Substitutions in an antibody Fv against a plasmid stabilization protein

The target is a plasmid stabilization protein from Pseudomonadota: MRFRQLRGAIRDLDEALVHYARIHATLVRSLADEVGVARQRIGEQPDAWHPLGAGLRRYVLRRFPYTIIYRADPEEIVIVAYAHQRRRPGFWRNRLRTDE

The starting Fv, numbered sequentially along each of its VH and VL chains: VH: EVQLQQSGPELVQPGASVKISCKTSGYTFTKHAMHWVKQSHGKSLEWIGGIFPAFDITSYKQSFKDKATLTVDKSSSTAYMELNSLTSEDSAVYYCATELRGYWGQGTLVTVSA VL: DILLTQSPAILSVSPGERVSFSCRASQSVRYRLHWFQQRINGSPRLLIEYASDLASGIPSRFSGSGSGTDFTLTINSVESEDIADYYCQQDRLLPWTFGSGTKLEIK

In silico complex, binder last:
Amino acid sequence: MRFRQLRGAIRDLDEALVHYARIHATLVRSLADEVGVARQRIGEQPDAWHPLGAGLRRYVLRRFPYTIIYRADPEEIVIVAYAHQRRRPGFWRNRLRTDE
Amino acid sequence: EVQLQQSGPELVQPGASVKISCKTSGYTFTKHAMHWVKQSHGKSLEWIGGIFPAFDITSYKQSFKDKATLTVDKSSSTAYMELNSLTSEDSAVYYCATELRGYWGQGTLVTVSA
Amino acid sequence: DILLTQSPAILSVSPGERVSFSCRASQSVRYRLHWFQQRINGSPRLLIEYASDLASGIPSRFSGSGSGTDFTLTINSVESEDIADYYCQQDRLLPWTFGSGTKLEIK
């Protein structure tokens, strides 16, 4: 199963990692590790996680206030966002129209 | 509904210590950082530090490293800040806040008698 | 430390007027600039995050703009409940800092 990340998702993750790195190296390492495990679990079972409709699903991180928004297409998984739980719901929806 | 309920006002003598509590409900306590902020009368807000309960990690503004101690009790979903060696300059309202950009407590007034 | 300078210190306007609040950072914070409202005897309340993103539950009369070092909060038609102090806050670099605040008064 192939992964693709929208440009907005890449920016979301970079922002989160930079933020935690400025606070403590353990936090950034732990976030990166948990995202890696989450992507592996999504890749292994793309349909196992909470549906959002229109082919979208979400994976909620255990120790960080982030949710991975993704779409499971027939041959690839598209990461739409790494959404902080305090952000406005659906802030990432425009990315689907612009493929960004 | 998310709530952050802080302990009540404190009137204390110079040199004493005070421990402020911030009891939380309505969200997963361990997923979010808890931050503390000082607001002296007529002045802006000043970040004191934050604690990340899932990792038992604290971060302090340098000027507060010897003044404040942040702790949590995960079993009661309560965060604490202890201020030591109080002086009149420590008289202020102190807030707890989730993620700073999240929910805020109602504030705790600490008054250090002259 | 990044200094956030807010101007003016006091804004006095009539109901229904458009008002803008300025925040200037001593160095670039990119888009990591957030705006808070604090009513008398109240706790700070998030209005705008990441320079321009309206927070949940905040009326659409509030908006934010800017990036880097110069930021603006705007209320397009002031209402009586908007009487408050307004603060900008940055979280690009530790220690995180707040601006000096602008008081909004209604004539």

All structures and binding effects here are computed predictions, not measurements.

1. Q: VL Arg32 makes a salt bridge with target Glu15 and a hydrogen bond to His19, VL Arg92 bonds through its backbone to target Arg22, and VL Tyr31 and Ser52 have no steady contact. Is VL Y31K+R32Y+S52K+R92L an upgrade over the starting design?

A: No, it is a predicted downgrade, so the start remains the incumbent. The variant cannot be placed reliably on the target, which leaves the cause open.

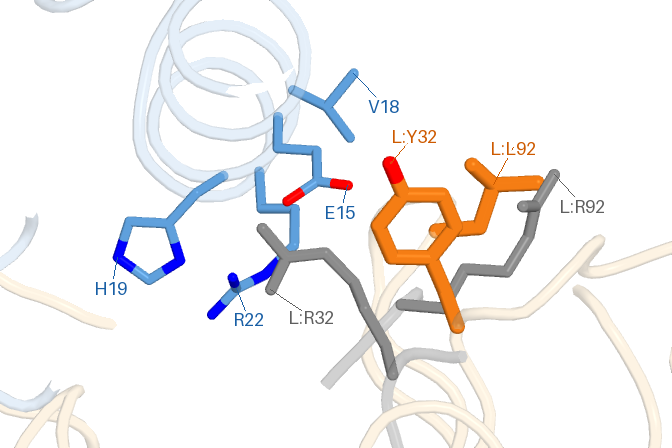
VL R32Y+R92L near target Glu15, His19 and Arg22, with old side chains gray, new ones orange and target residues blue. In every panel, a dashed line is a polar contact in that particular model; the text goes by what most predictions agree on, which may be fewer bonds.

2. Q: VH Lys31 hydrogen-bonds to the backbone of target Leu61 and lies against Arg62. VL Tyr50 rests on target Arg87, and VL Arg92 and Leu93 meet target Arg22. Does VH K31Y + VL Y50H+R92D+L93E improve complementarity?

A: No, predicted binding worsens sharply. Acidic side chains near an arginine might seem attractive, but there is no trustworthy structure to show whether they pair with it.

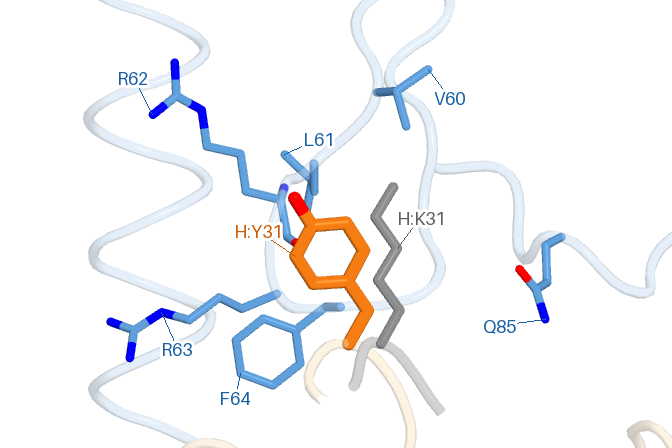
VH K31Y beside target Leu61, Arg62 and Arg63.

3. Q: VH Lys31 still holds target Leu61 and Arg62, VL Arg32 holds target Glu15 and His19, and VL Leu94 grazes target Arg22 and Ile23. How would you describe the impact of VH K31V + VL R32Y+L94Q?

A: Negative, the prediction says, and the incumbent stays. The new contacts are too uncertain to explain why.

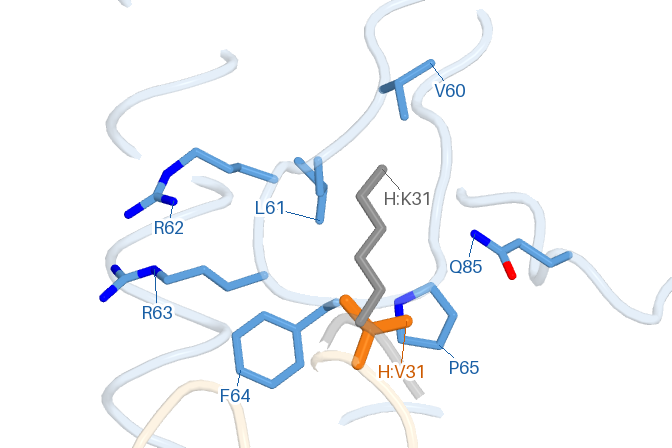
VH K31V with the target stretch from Val60 to Pro65.

4. Q: VH Ile57 lies against target His24, Thr26 and Leu27, and VH Ser59 just reaches target Ile23. VH Lys31 and VL Arg32 bond to target Leu61 and Glu15, respectively. Is VH K31V+I57V+S59W + VL R32Y an upgrade?

A: Yes, it is a predicted upgrade, and all four substitutions carry forward. VH Val31 meets target Arg63, VH Val57 keeps target His24 and Leu27, and VH Trp59 covers target Ile23, while VL Tyr32 only brushes target Glu15. VH His32 also gains a hydrogen bond to target Gln85. Burying the isoleucine under a large indole may offset the lost polar bonds, though no substitution is tested alone here.

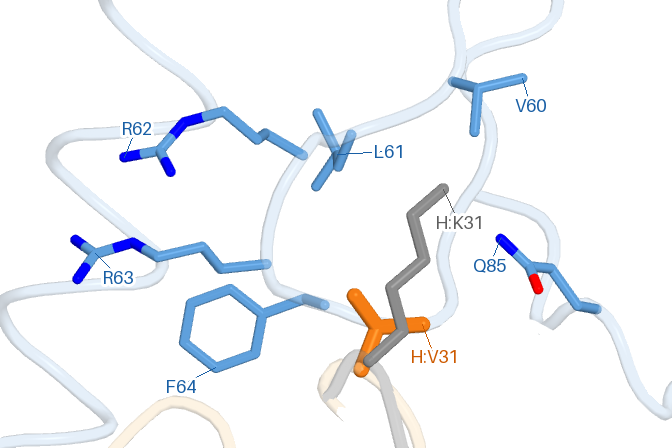
VH K31V near target Leu61, Arg62 and Arg63.

5. Q: VH Gly102, in CDR-H3, makes only glancing contact with target Arg86. Does VH G102L improve the fit?

A: No, modelled binding worsens. The leucine does settle against that arginine, but VH Phe52 loses target Tyr20, and VL Glu49 loses a salt bridge to target Arg87. The added bulk probably disturbs more than it contributes.

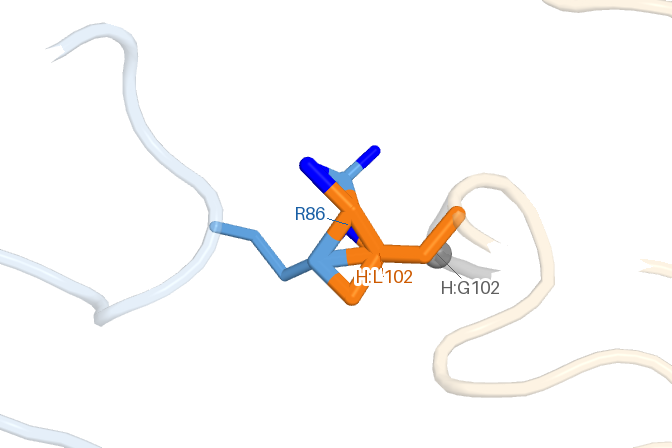
VH G102L next to target Arg86.

6. Q: Nearby, VH Leu100 has no lasting contact with the target. What impact would you expect from VH L100H?

A: Strongly negative, by the computation. No dependable pose emerges to explain it, but a residue without contacts is evidently not always free to change.

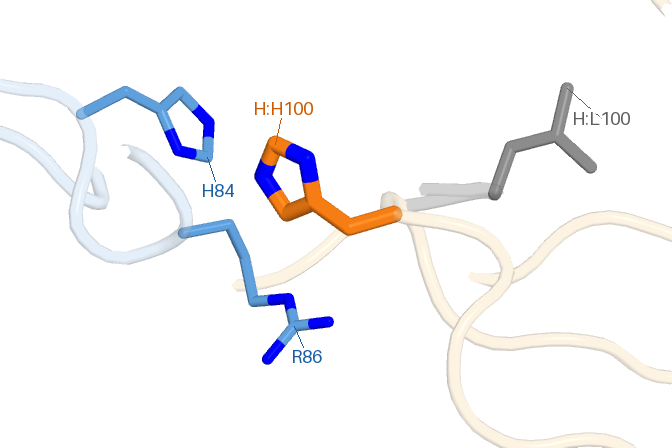
VH L100H with target His84 and Arg86.

7. Q: VH Val31 touches target Arg63, VH Trp59 covers target Ile23, and VL Tyr31 now hydrogen-bonds to target Glu15. Is VH V31K+W59S + VL Y31K an upgrade over the incumbent?

A: No, it is a large predicted downgrade, with no clear placement on the target. Losing either aromatic contact could matter, but this round cannot separate the substitutions.

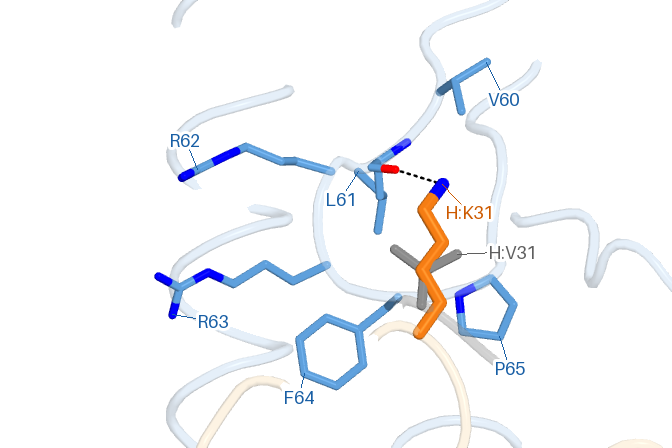
VH V31K alongside target Arg62, Arg63 and Phe64.

8. Q: VH Leu100 still lacks a steady partner. VL Arg92 bonds through its backbone to target Arg22 while bringing a like charge close, and VL Leu94 leans on the same arginine. Does VH L100H + VL R92L+L94Q improve complementarity?

A: Yes, predicted binding improves greatly, and this becomes the incumbent. The pose shifts: VH His100 contacts and hydrogen-bonds to target Arg86, VL Gln94 bonds to the backbone of target Arg22 and Ile23, and VH Glu99 gains a bond to target His19. VL Leu92 merely skims target Arg22, plausibly relieving repulsion. Since the histidine alone fares badly in round 6, its effect seems to depend on the accompanying CDR-L3 changes.

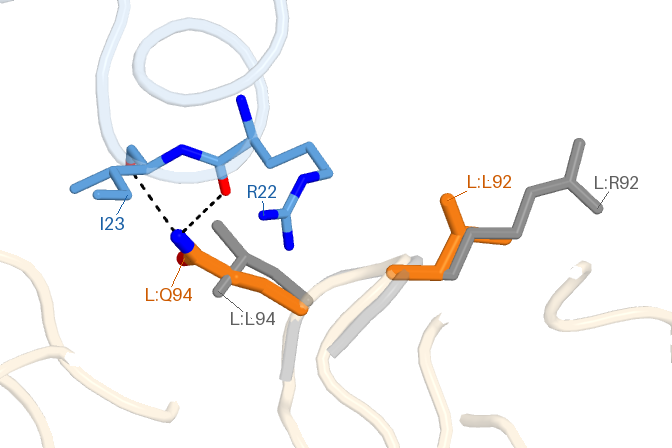
VL R92L+L94Q at target Arg22 and Ile23, with the old binder laid onto the new pose.

9. Q: VH Phe55, in CDR-H2, sits among target Ser30, Arg63 and Phe64. How would you describe the impact of VH F55L?

A: Positive, as modelled, and the substitution is kept. Leucine touches the same residues, so new partners do not explain the gain. A smaller, more flexible hydrophobic side chain may simply fit better.

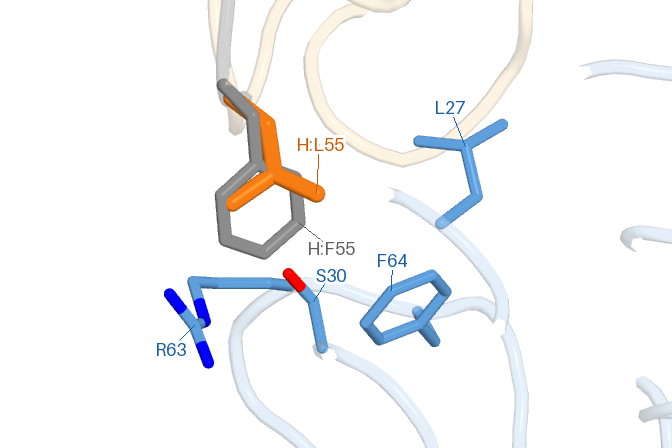
VH F55L among target Leu27, Ser30, Arg63 and Phe64.

10. Q: VH Glu99 hydrogen-bonds to target His19. VL Asp91 makes a salt bridge and a backbone hydrogen bond with target Arg22, which VL Tyr50 and Leu92 lightly touch. Is VH E99N + VL Y50K+D91N+L92K an upgrade?

A: No, it is a steep computed downgrade. Those bonds disappear, neither lysine finds a steady partner, and VH Arg101 ends up close to target Arg86. Removing acids while adding positive charge probably suits this arginine-rich surface poorly.

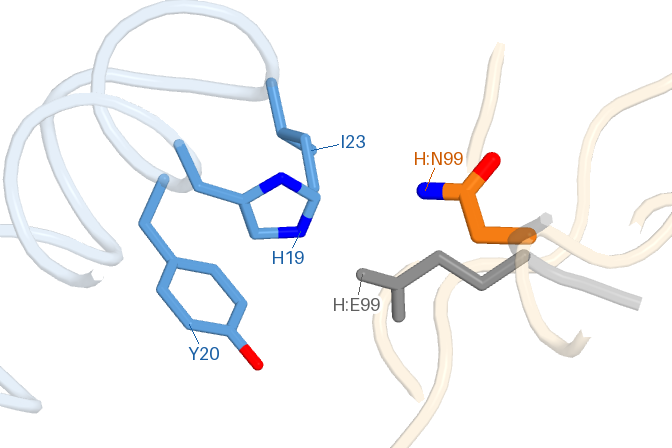
VH E99N near target His19, Tyr20 and Ile23.

11. Q: VH His32 rests on target Pro65 and bonds to Gln85, VH Leu55 meets target Ser30, Arg63 and Phe64, and VL Gln94 bonds to the target backbone at Arg22 and Ile23. Does VH H32L+L55F + VL Q94F improve complementarity?

A: No, expected binding is much worse, and the pose is uncertain. Leucine and phenylalanine side chains cannot replace those hydrogen bonds, and undoing round 9 probably adds to the cost.

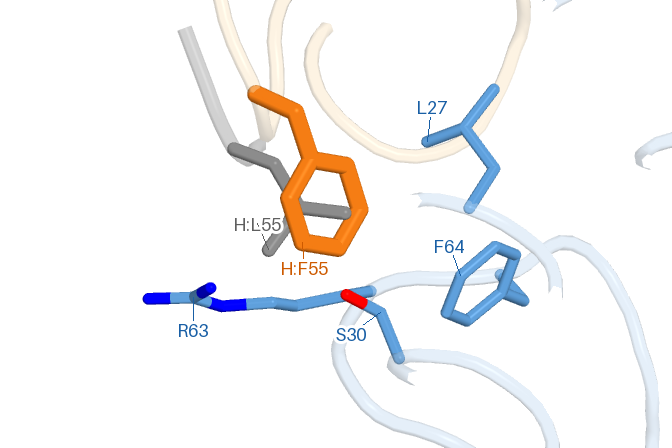
VH L55F beside target Ser30, Arg63 and Phe64.

12. Q: VL Tyr32, in CDR-L1, now lies against target Arg22. What is the impact of VL Y32F?

A: Negative, according to the prediction. Phenylalanine keeps the contact, so the loss has no obvious structural cause. The tyrosine hydroxyl may better suit the polar surroundings of an arginine.

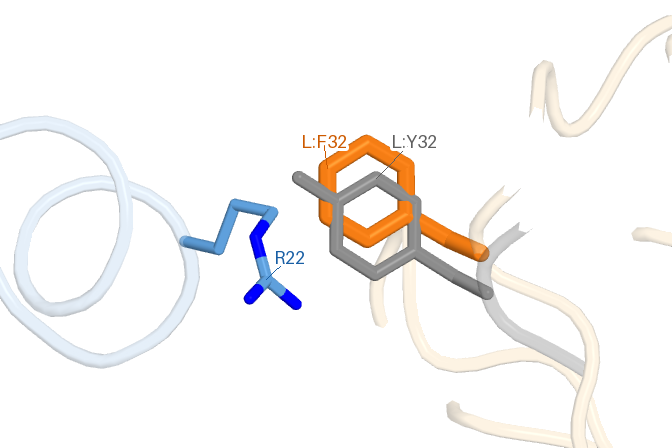
VL Y32F beside target Arg22.

13. Q: VH Val31 touches target Arg63, Phe64 and Pro65. VL Tyr32 and Asp91 hold target Arg22, and framework residue VL Glu49 forms a salt bridge with target Arg86. Is VH V31I + VL Y32R+E49L+D91E an upgrade?

A: No, it is a major predicted downgrade. Without a reliable structure, we can only suspect the removal of an acid beside one target arginine and the arrival of a positive charge beside another.

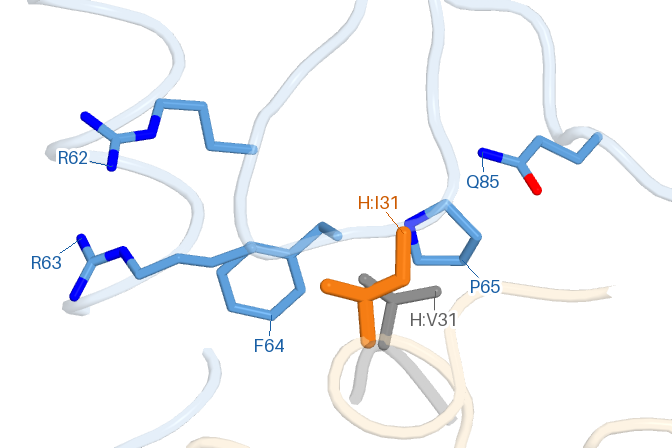
VH V31I with target Arg63, Phe64 and Pro65.

14. Q: Return to VH Leu55, against target Ser30, Arg63 and Phe64. Does VH L55Y improve the fit?

A: No, computed binding worsens, although tyrosine reaches the same partners. Both aromatic residues tried here trail leucine, which suggests that the site prefers a more compact, aliphatic shape.

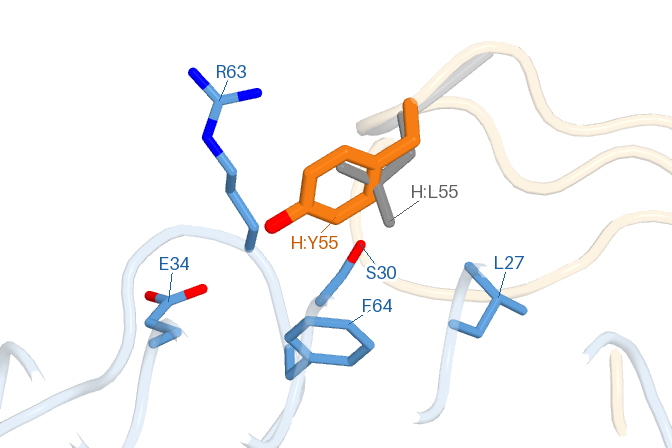
VH L55Y among target Ser30, Glu34, Arg63 and Phe64.

15. Q: In the same loop, VH Phe52 spans target Leu27 and Phe64. How would you describe the impact of VH F52V?

A: Severely negative in the prediction, with no settled pose. Valine is probably too short to bridge these hydrophobic residues, one on a helix and one on a loop.

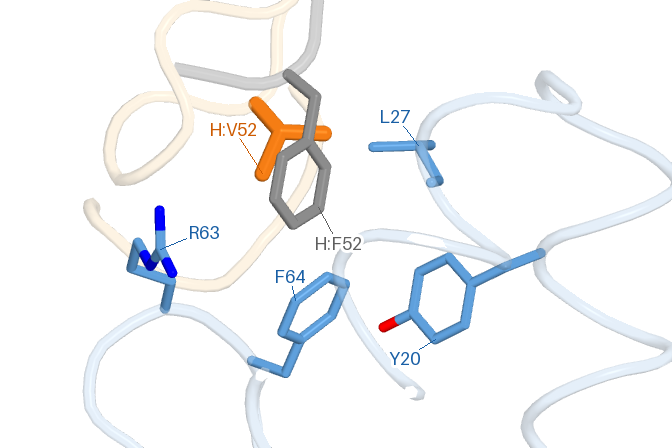
VH F52V near target Tyr20, Leu27 and Phe64.

16. Q: VH Val31 lies along target Arg63, Phe64 and Pro65. Is VH V31K, by itself, an upgrade?

A: No, it is a predicted sideways move, and valine stays. Lysine keeps those contacts, adds target Arg62 and bonds to the backbone of target Leu61. Immobilizing a long, charged side chain may cancel that gain. The loss in round 7 may therefore owe more to its other substitutions, though the pose has since shifted.

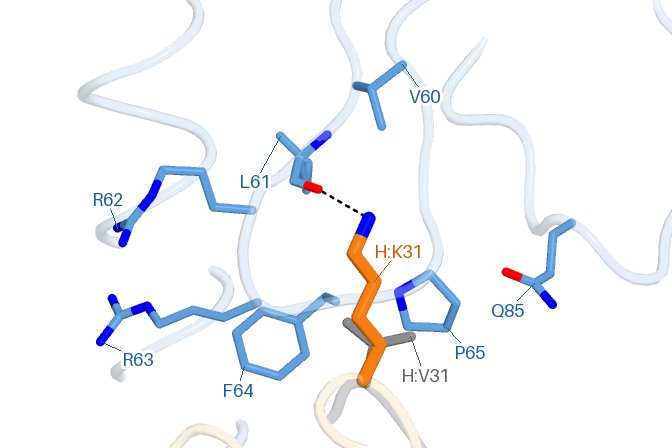
VH V31K with the target stretch from Val60 to Pro65.

17. Q: VH Ala54 and Leu55 both touch target Arg63, the leucine also meeting Ser30 and Phe64. VL Tyr32 rests on target Arg22, which VL Tyr50 grazes. Does VH A54M+L55I + VL Y32G+Y50R improve complementarity?

A: No, modelled binding falls a long way, and no credible pose is found. Crowding in CDR-H2, the missing rings and charge repulsion are all possible causes.

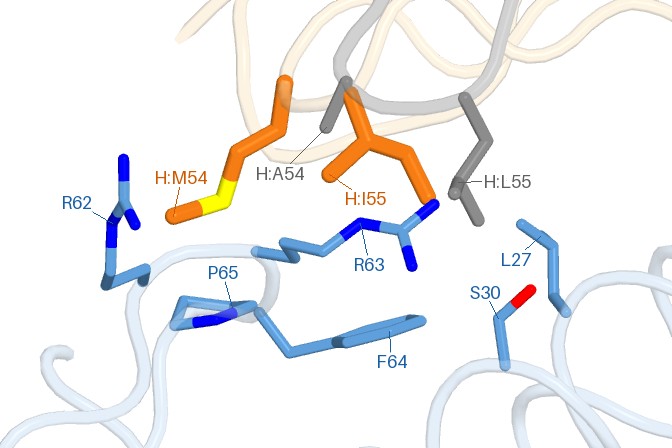
VH A54M+L55I near target Ser30, Arg63 and Phe64.

18. Q: VH Glu99 bonds to target His19, while VL Glu49 and Asp91 form salt bridges with target Arg86 and Arg22, respectively. What is the impact of VH E99D + VL E49G+D91S?

A: Heavily negative, as computed, so the incumbent stands. VH Asp99 and VL Gly49 make no steady contact, VL Ser91 keeps only the backbone bond, and VH His100 loses target Arg86. Both charge and reach probably matter, though their shares are unknown.

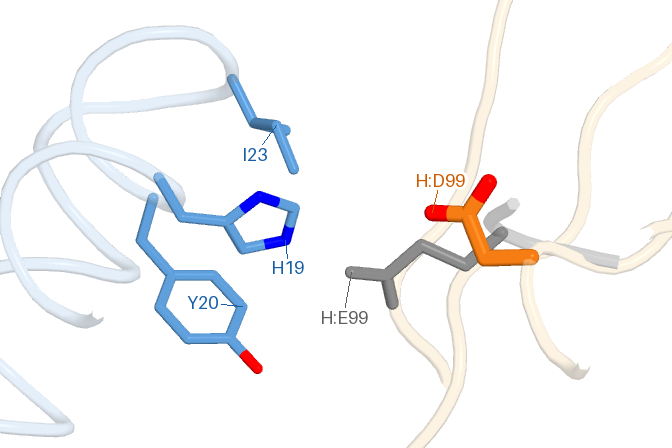
VH E99D with target His19, Tyr20 and Ile23.

The best design combines rounds 4, 8 and 9, carrying VH K31V+F55L+I57V+S59W+L100H + VL R32Y+R92L+L94Q. Its interface is confidently modelled, and it is predicted to bind far better than the start: VH: EVQLQQSGPELVQPGASVKISCKTSGYTFTVHAMHWVKQSHGKSLEWIGGIFPALDVTWYKQSFKDKATLTVDKSSSTAYMELNSLTSEDSAVYYCATEHRGYWGQGTLVTVSA VL: DILLTQSPAILSVSPGERVSFSCRASQSVRYYLHWFQQRINGSPRLLIEYASDLASGIPSRFSGSGSGTDFTLTINSVESEDIADYYCQQDLLQPWTFGSGTKLEIK

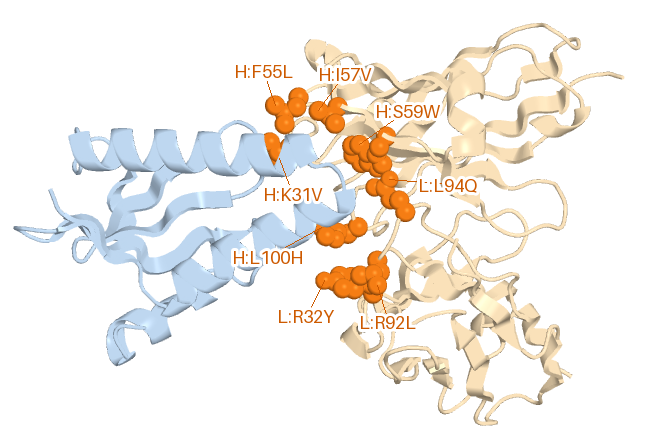
The final complex, with the target pale blue, the binder pale orange and side chains that differ from the start as orange spheres.

What, then, does this target want from a binder? The predictions favor hydrophobic cover from CDR-H2 over target Ile23, His24, Leu27 and Phe64. Single substitutions support phenylalanine over valine at VH 52, and leucine over phenylalanine or tyrosine at VH 55. VH Val57 and Trp59 complete the patch, with support only from combined changes. Along the target loop from Arg63 to Pro65, VH 31 accepts valine or lysine, while VH His32 also reaches target Gln85.

Around that patch, the predictions favor acidic and hydrogen-bonding partners. Target Arg22 takes a salt bridge from VL Asp91, a ring from VL Tyr32 and a bond to its backbone from VL Gln94, with an uncharged residue at VL 92. Target His19 pairs with VH Glu99. Target Arg86 takes VL Glu49 and VH His100, the latter favored only in company with the CDR-L3 substitutions.

The predictions disfavor combinations that remove or shorten these acids, add positive charge near target Arg22, or replace hydrogen-bonding side chains with hydrophobic ones. They also argue against leucine at VH 102, where a new contact comes with losses elsewhere.